Designing a minibinder for a DUF4177 domain-containing protein

The target is a DUF4177 domain-containing protein from Gemmataceae: MLRYEYKVLTFYPRGLLLGSKLDTDKMEQVLNEWAEEGWRVLSIFTTQQHYSGTRQVVVILERPRSL

The starting design is a minibinder of 94 residues: SESAAEEEADEEDDEESRELAARIRTLTAKMKKKGYDVGENLQRLLADVIRSGSPATKRVVVKVLEIALGNPPSKLKIKQFARFLERLRERARQ

In silico complex, binder last:
């Protein structure tokens, strides 16, 4: 029987008062480090502040449960 | 015997699962109070998690809801959340 475990990562745009951006190189590095441990991305979604763009990016990782 | 040990583990998982289900219900009610459009499809997906989701599935759903409903709150996009729940259901069917 196939069972999964899950991990939640959050990434915050970095920057000053205006025009924040995700550090995609860091995000890629983190995701690849977890991939070496067998984690795969299941889903990605964003959350928002009222008057600004993306507040955070939420990445859900999955892995088959080790026995 | 191994059968007795499996029954004890199942009871602990059932208790955790019950507690997580109650937490999901509480957080869903909070979503409604915050003005999220919790329509029939989203309610059905959440009910599926509550009724038949594994403890791991329920834990990840709770974490996502707590991120969206915490302090400071981060507005959750309902369409993306529904798609996430659909993917969890697809995994349960594998």
């Amino acid at each position: 029987m196939l069972r999964y475990e899950y991990k939640v990562l959050t990434f915050y745009p970095r920057g000053l008062l205006l025009g924040s951006k995700l550090d995609t190189d860091k995000m890629e590095q983190v995701l690849n480090e977890w991939a070496e441990e067998g984690w795969r991305v299941l889903s990605i979604f964003t959350t928002q502040q009222h008057y600004s763009g993306t507040r955070q990016v939420v990445v859900i990782l999955e892995r088959p449960r080790s026995l | 015997s191994e059968s007795a040990a499996e029954e004890e583990a199942d009871e602990e998982d059932d208790e955790e699962s019950r507690e997580l289900a109650a937490r999901i219900r509480t957080l869903t009610a909070k979503m409604k109070k915050k003005g999220y459009d919790v329509g029939e499809n989203l309610q059905r997906l959440l009910a599926d998690v509550i009724r038949s989701g594994s403890p791991a599935t329920k834990r990840v759903v709770v974490k996502v809801l707590e991120i969206a409903l915490g302090n400071p709150p981060s507005k959750l996009k309902i369409k993306q959340f529904a798609r996430f729940l659909e993917r969890l259901r697809e995994r349960a069917r594998q």

The site lies mainly on the target's strands, where Tyr6, Val8, Leu42, Phe45, Val58 and Ile60 offer a largely nonpolar surface, with Tyr4 and the acidic Glu62 at one end. The binder covers it with helices 3 and 4. All structures and outcomes here come from computation, so real binding may differ. Each mutant is built on the best design so far, called the reference, which at first is the starting design.

1. With Ser52Asn + Lys77Leu + Arg87Lys, predicted affinity rises. In helix 4, Lys77 only grazes the target's Thr46, whereas Leu77 packs against its Phe45 and Thr47, a plausible gain from putting a nonpolar side chain beside an aromatic ring. Lys87 keeps the arginine's packing and hydrogen bond with target Leu42, and position 52 stays clear of the interface. The binder's Ser74, Lys75 and Leu76 lose their contacts, while its Asn71 engages target Thr47 and its Val64 reaches target Ile60. No edit can be credited alone, and all three enter the reference.

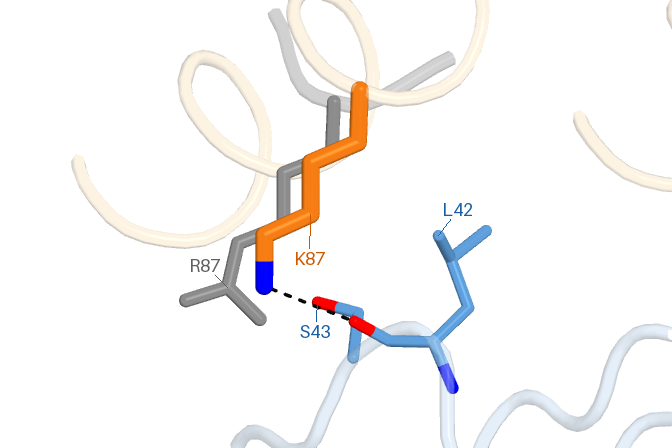
Arg87Lys beside target Leu42 and Ser43, with the old side chain gray, the new one orange and target residues blue. The close-ups each come from a single predicted structure, whose polar contacts are dashed; the text follows the consensus of the predictions, so the two can differ.

2. The mutant Ala56Leu + Phe84Val + Lys87Leu is expected to be a weaker binder. Phe84, in helix 4, spans the target's Leu42, Ser43 and Ile60; the smaller valine keeps Ile60 and touches Phe45 but gives up the other two. Leu56, in helix 3, leaves target Tyr6 for Glu5 and Arg65, charged partners that suit it poorly. Leu87 still packs on target Leu42 but cannot hydrogen-bond through its side chain. The reference stands.

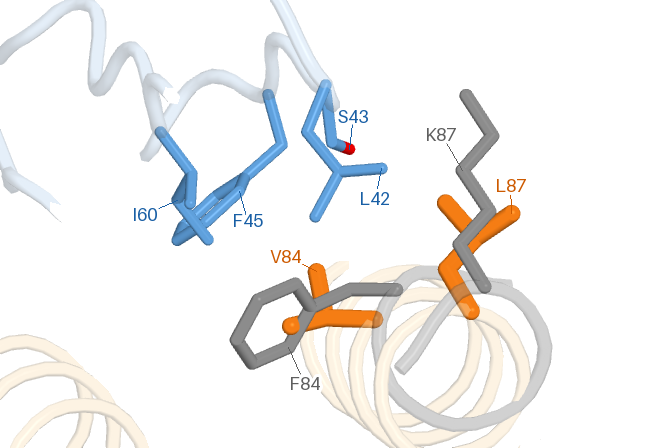
Phe84Val and Lys87Leu with target Leu42, Ser43, Phe45 and Ile60.

3. Ala56Ile + Lys87Arg makes predicted affinity fall sharply. Ile56 keeps alanine's contact with target Tyr6 and adds Arg65, and Arg87 meets target Leu42 just as lysine does. Farther off, the binder's Asn71 loses a hydrogen bond to target Gln56. A branched side chain at 56 may disturb how helix 3 sits, but the contacts hardly explain so large a drop.

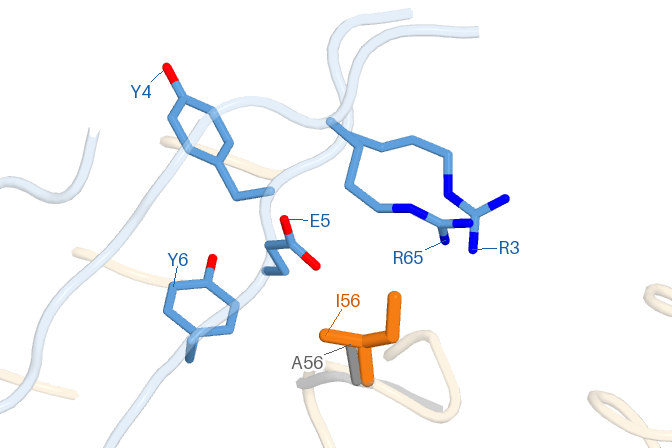
Ala56Ile among target Arg3, Tyr4, Glu5, Tyr6 and Arg65.

4. Tyr36Phe + Arg93Tyr gives what is expected to be a stronger binder. Both positions lie in loops, and neither touches the target steadily before or after, so the effect is presumably indirect. The binder's Ile67 now packs against target Phe45, and its terminal Gln94 forms a backbone-to-backbone hydrogen bond with target Tyr4, although Lys87 loses its bond to the backbone of target Leu42. Both edits are carried into the reference.

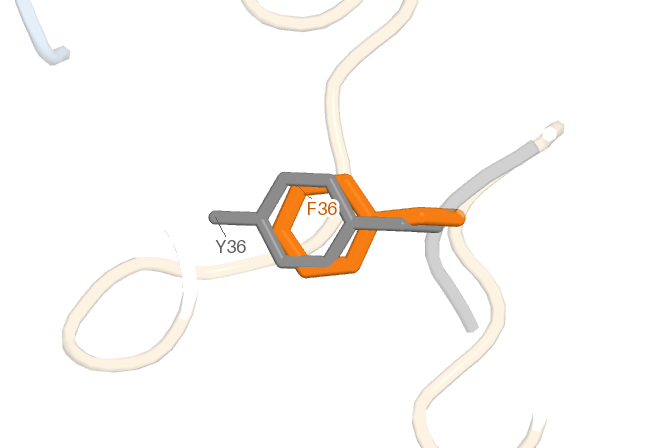
Tyr36Phe, with no target residue near enough to be drawn.

5. For Asn71Gln + Lys87Asn, predicted affinity falls. Asn71, in the loop between helices 3 and 4, hydrogen-bonds to the target's Thr47 and Arg55. Glutamine carries the same amide one carbon farther out and keeps only the packing on Thr47, which suggests that reach matters here. Asn87 gains hydrogen bonds to target Ser43 and the Leu42 backbone, yet the pair is a net loss and is dropped.

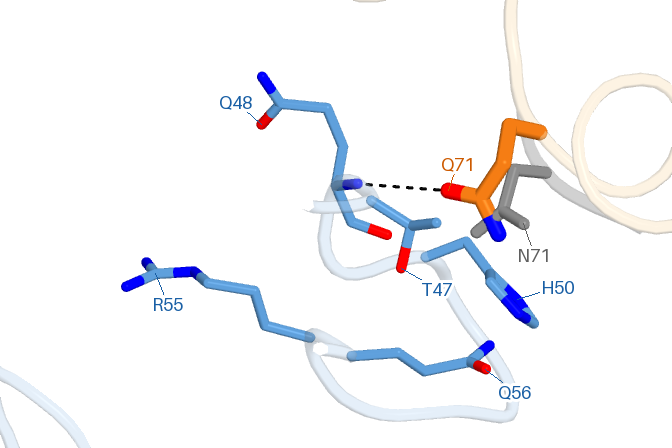
Asn71Gln with target Thr47, Gln48, His50, Arg55 and Gln56.

6. Gln80Asp + Leu88Trp is expected to be a much weaker binder, and no reliable bound arrangement emerges. In the reference, Gln80 rests on target Phe45 and hydrogen-bonds to the Thr46 backbone, while Leu88, also in helix 4, packs against target Tyr6. Aspartate is shorter, charged and unable to donate a hydrogen bond, and tryptophan may be too bulky for leucine's place. Either could be responsible.

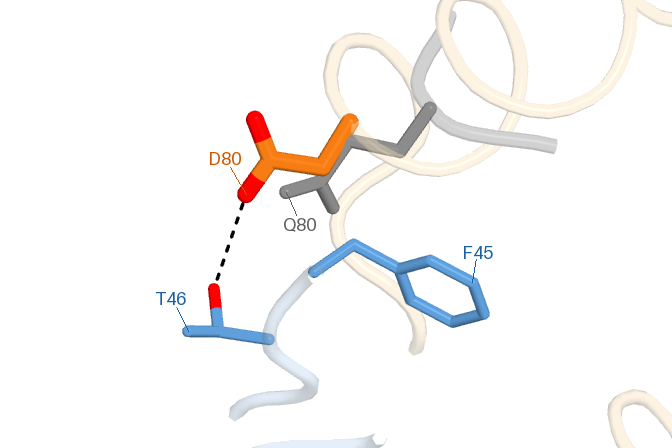
Gln80Asp next to target Phe45 and Thr46.

7. Under Asn71Gly + Gln94Phe, predicted affinity falls steeply. Glycine has no side chain to bond with target Thr47 and Arg55, and merely brushes Gln48 and His50. Phe94 stays against target Met1 but loses the backbone bond to Tyr4. Helix 3 also gives up packing through Ala56, Val64 and Ile67, so losing polar anchors at both ends of the site may unsettle the nonpolar middle.

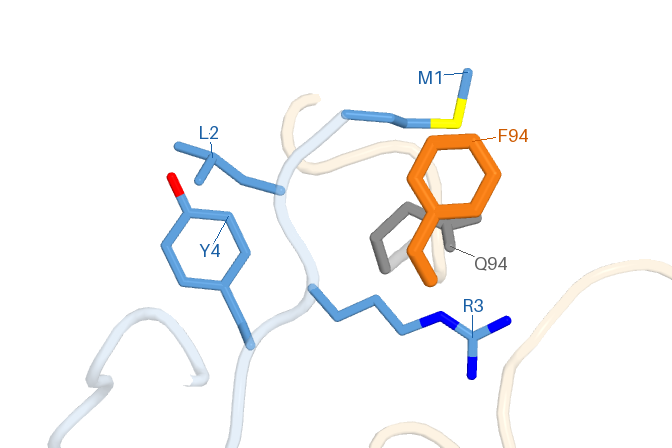
Gln94Phe with target Met1, Leu2, Arg3 and Tyr4.

8. The mutant Thr57Asn + Ile67Met + Phe84Ser is expected to be a far weaker binder, with no dependable placement on the target. Thr57 only skims target Tyr6, but Ile67 packs on target Phe45 and Val58, and Phe84 covers Leu42, Ser43 and Ile60. A small polar serine would leave much of that patch bare, and flexible methionine may fit less snugly than isoleucine, though the edits cannot be separated.

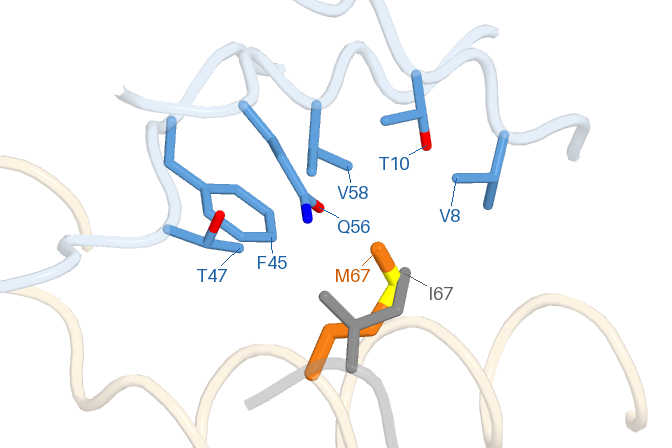
Ile67Met among target Val8, Thr10, Phe45, Thr47, Gln56 and Val58.

9. Thr57Val + Leu88Val lowers predicted affinity. In helix 3, exchanging threonine's hydroxyl for a methyl turns a glancing contact with target Tyr6 into real packing. The shortened Val88, however, no longer reaches that ring and only grazes target Leu42. Tyr6 thus trades one partner for another, and the result suggests that the leucine is worth more.

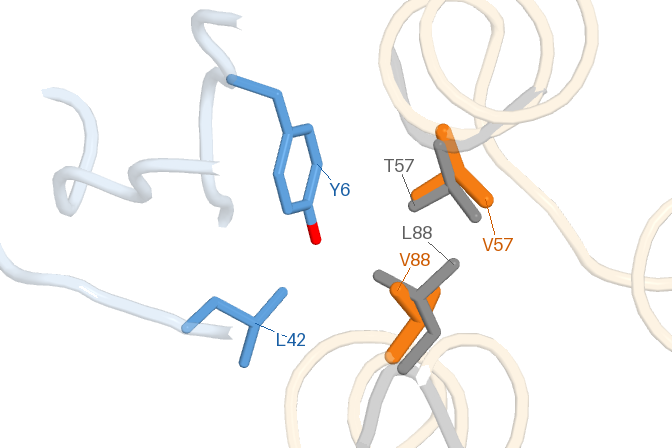
Leu88Val and Thr57Val with target Tyr6 and Leu42.

10. With Ala56Met + Leu88Tyr, predicted affinity falls a long way, and the modelled complex is too uncertain to read. Ala56 and Leu88 both pack against target Tyr6 in the reference, from different helices. Enlarging both probably crowds the ring, in keeping with the losses in mutants that enlarge either position.

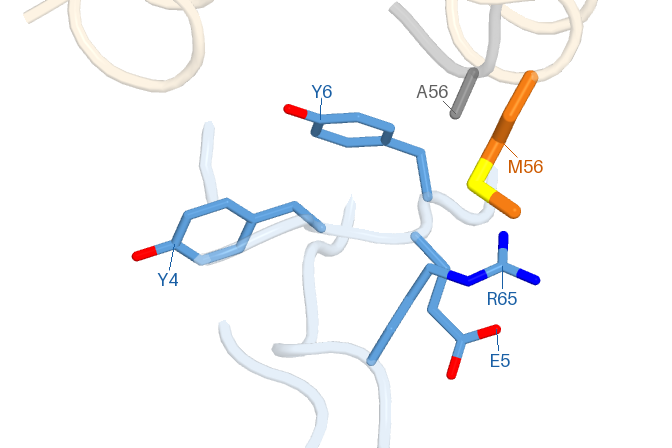
Ala56Met near target Tyr4, Glu5, Tyr6 and Arg65.

11. Asn71Gln + Arg91Glu + Gln94His is expected to be a much weaker binder. Arg91, in helix 4, lies against target Tyr4 and Leu42 and forms a salt bridge with Glu62. Glutamate loses that packing and sets one negative charge beside another. His94 makes no lasting contact, and Gln71 again lacks asparagine's hydrogen bonds. The drop exceeds that of mutant 5, which shares Asn71Gln, so the charge reversal is a likely contributor.

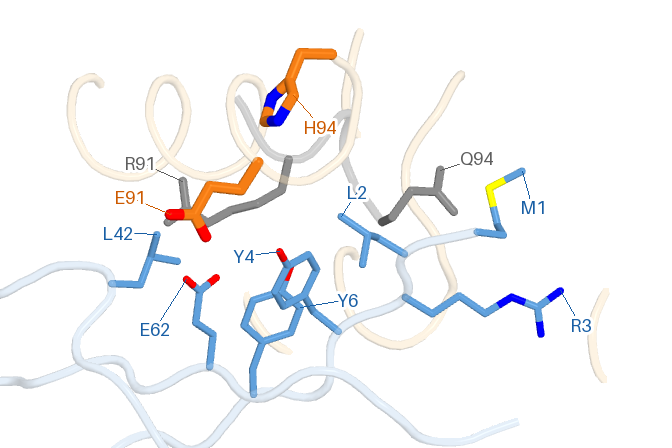
Arg91Glu and Gln94His with target Met1, Tyr4, Leu42 and Glu62.

12. Predicted affinity falls heavily for Ala56Val + Val64Asp + Arg91Lys, which finds no convincing position on the target. Val64, in helix 3, sits against target Phe45 and Ile60, where an aspartate would bury a charge in nonpolar surroundings. That is the most obvious chemical cost. Val56 also adds bulk beside target Tyr6, and Lys91 keeps the positive charge but lacks arginine's flat guanidinium group.

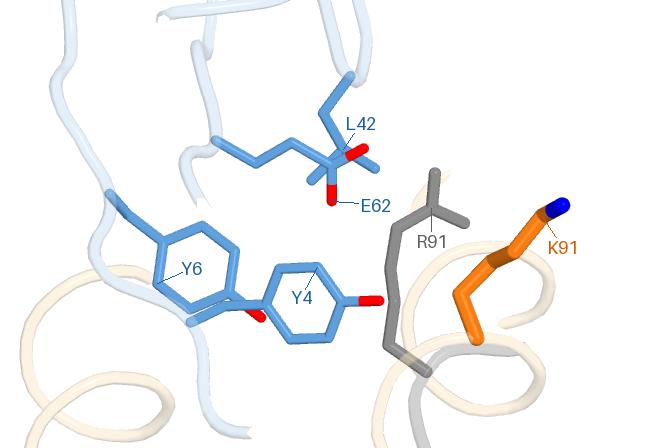
Arg91Lys, with the mutant laid onto the earlier design's pose, beside target Tyr4, Tyr6, Leu42 and Glu62.

13. Ile78Thr + Lys87Arg + Tyr93Arg yields what is expected to be a weaker binder. Positions 78 and 93 have no steady target contact in either form. Arg87 restores the hydrogen bond to the backbone of target Leu42, while the binder's Gln94 loses its backbone bond to target Tyr4. That bond appeared together with Tyr93 and leaves with it, hinting that the tyrosine helps position the binder's tail.

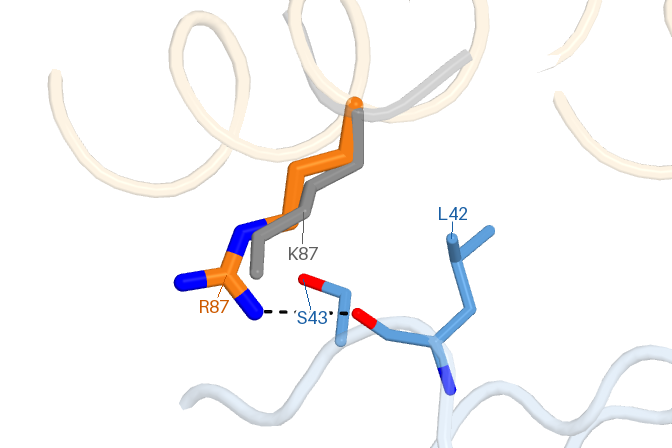
Lys87Arg beside target Leu42 and Ser43.

14. On making Lys87Phe + Arg91Val + Gln94Phe, predicted affinity falls greatly, and no trustworthy complex is obtained. These positions normally meet the target's Leu42, Tyr4, Glu62 and Met1, and all three become nonpolar. Valine can form no salt bridge with Glu62, so this end of the site probably needs more than hydrophobic bulk.

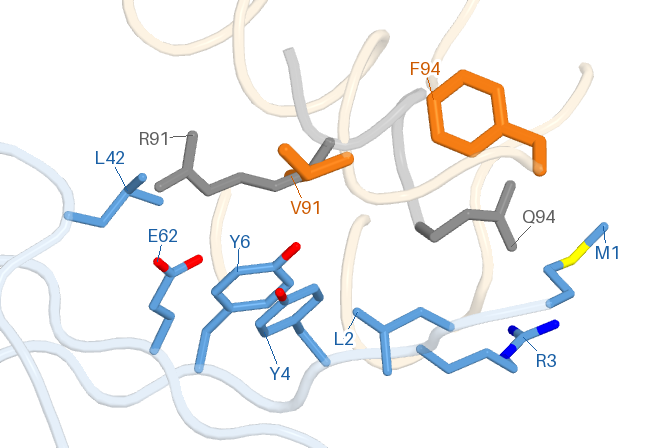
Arg91Val and Gln94Phe with target Met1, Tyr4, Leu42 and Glu62.

15. The mutant Ser54Trp + Thr57Asp is expected to be a far weaker binder, and its placement is unresolved. The original residues are peripheral: Ser54, in the loop before helix 3, brushes target Arg3, and Thr57 brushes target Tyr6. Such light contacts do not explain the loss, though a large ring or a new charge may obstruct the approach of helix 3.

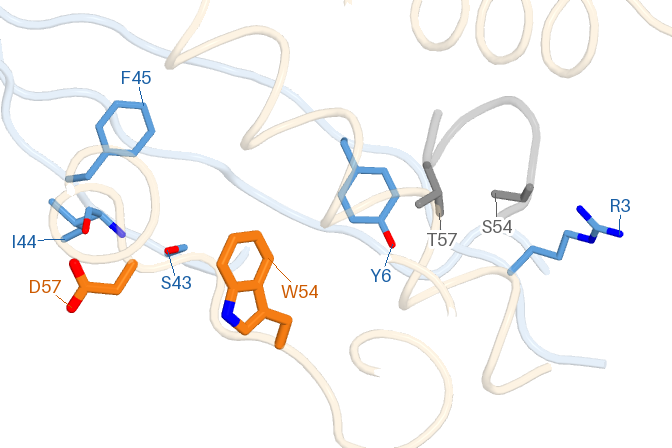
Ser54Trp and Thr57Asp, with the mutant laid onto the earlier design's pose, and target Arg3, Tyr6, Ser43, Ile44 and Phe45.

16. Phe84Tyr + Leu88Phe + Arg91Tyr brings a large fall in predicted affinity, again without a credible bound structure. All three lie on the binding face of helix 4. Tyr84 would bring a hydroxyl toward target Leu42 and Ile60, Phe88 would add bulk at Tyr6, and Tyr91 would remove the charge paired with Glu62. Like the other mutants with an aromatic residue at 88, this one may be overcrowded.

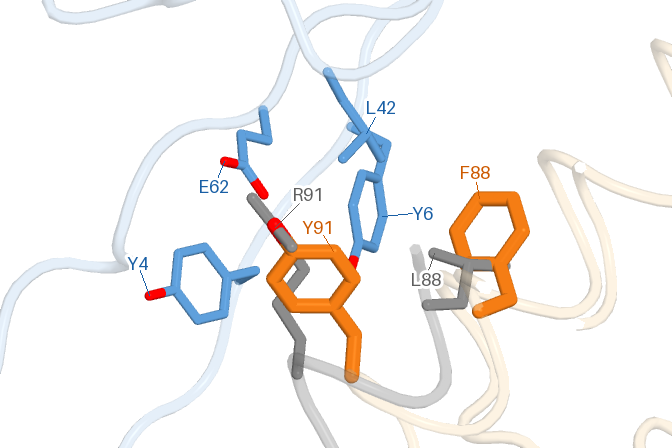
Arg91Tyr and Leu88Phe with target Tyr4, Tyr6, Leu42 and Glu62.

17. With Gln80Arg + Gln94Tyr, the design is expected to be a much weaker binder. Arg80 preserves glutamine's contacts with target Phe45 and the Thr46 backbone, and even adds a hydrogen bond to Thr46. Tyr94, however, loses target Met1 and the backbone bond to Tyr4, only grazing Leu2, and the binder's Phe84 slips off target Ser43. The contacts point toward the tail, though Arg80 is not cleared.

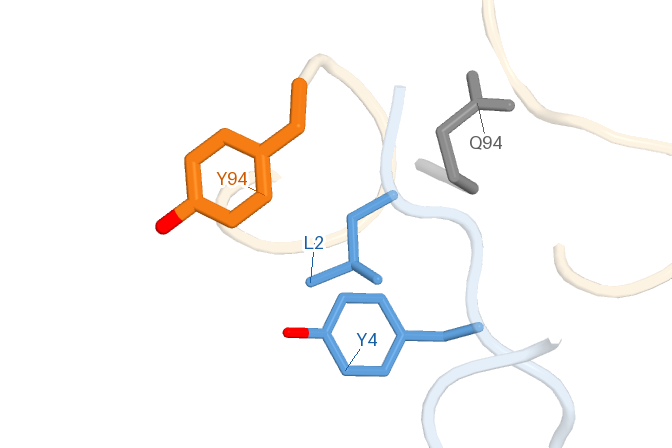
Gln94Tyr, with the old binder laid onto the new pose, near target Leu2 and Tyr4.

18. For Val60Met + Leu88Met, predicted affinity falls. Both methionines keep contact with target Tyr6, and Met60 extends to target Val8 and Ile60. Further along helix 3, though, Val64 loses target Ile60 and Ile67 loses target Phe45. The longer side chain at 60 may win its contacts at its neighbours' expense, and the reference is kept.

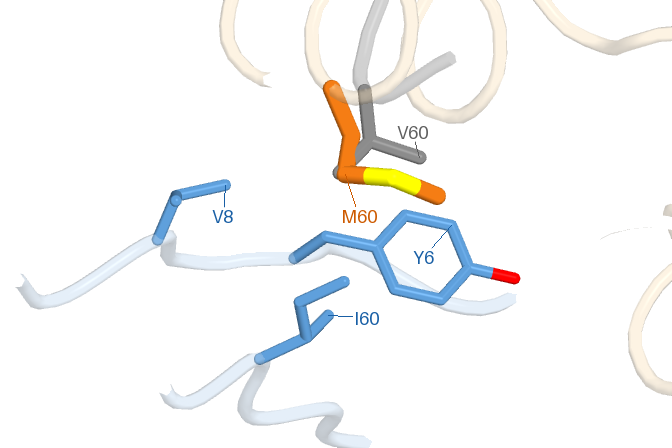
Val60Met with target Tyr6, Val8 and Ile60.

The best design overall is mutant 4, which carries Tyr36Phe + Ser52Asn + Lys77Leu + Arg87Lys + Arg93Tyr. It has a confidently modelled interface and is expected to be a much stronger binder than the starting design.

Its sequence is: SESAAEEEADEEDDEESRELAARIRTLTAKMKKKGFDVGENLQRLLADVIRNGSPATKRVVVKVLEIALGNPPSKLLIKQFARFLEKLRERAYQ

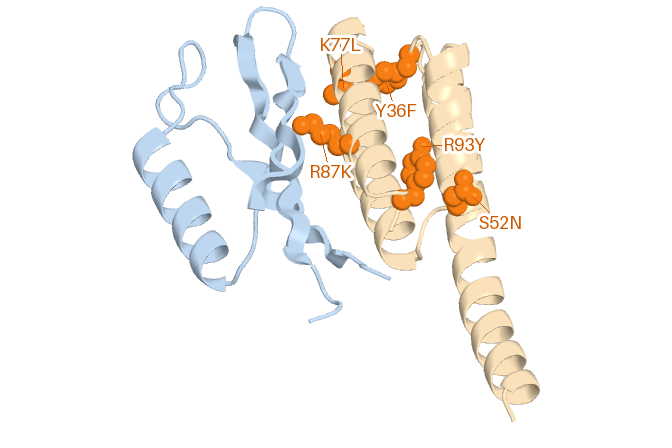
The whole final complex, with the target pale blue, the binder pale orange and side chains that differ from the start as orange spheres.

For this target, the predictions favor a closely fitted nonpolar core, although grouped edits make each position's preference an inference. Target Tyr6 is best met by a small Ala56 and the aliphatic Val60 and Leu88. The binder's Val64, Ile67 and Leu77 gather around target Phe45, its Phe84 covers target Leu42, Ser43 and Ile60, and Lys63 and Lys87 lie against target Val8 and Leu42 respectively.

Around that core, the predictions favor well-placed polar groups: a short amide at 71 for target Thr47 and Arg55, glutamine at 80 for the Thr46 backbone, arginine at 91 for Glu62, and a tail ending in Gln94 that pairs with the Tyr4 backbone. Phe36 and Tyr93 are worth keeping despite making no steady contact. The predictions argue against extra bulk at 56, aromatic rings at 88 or 94, shrinking 84 or 88, and acidic residues at 57, 64, 80 or 91. They also give little reason to chase an extra hydrogen bond from 87, which repeatedly appears in mutants of lower predicted affinity.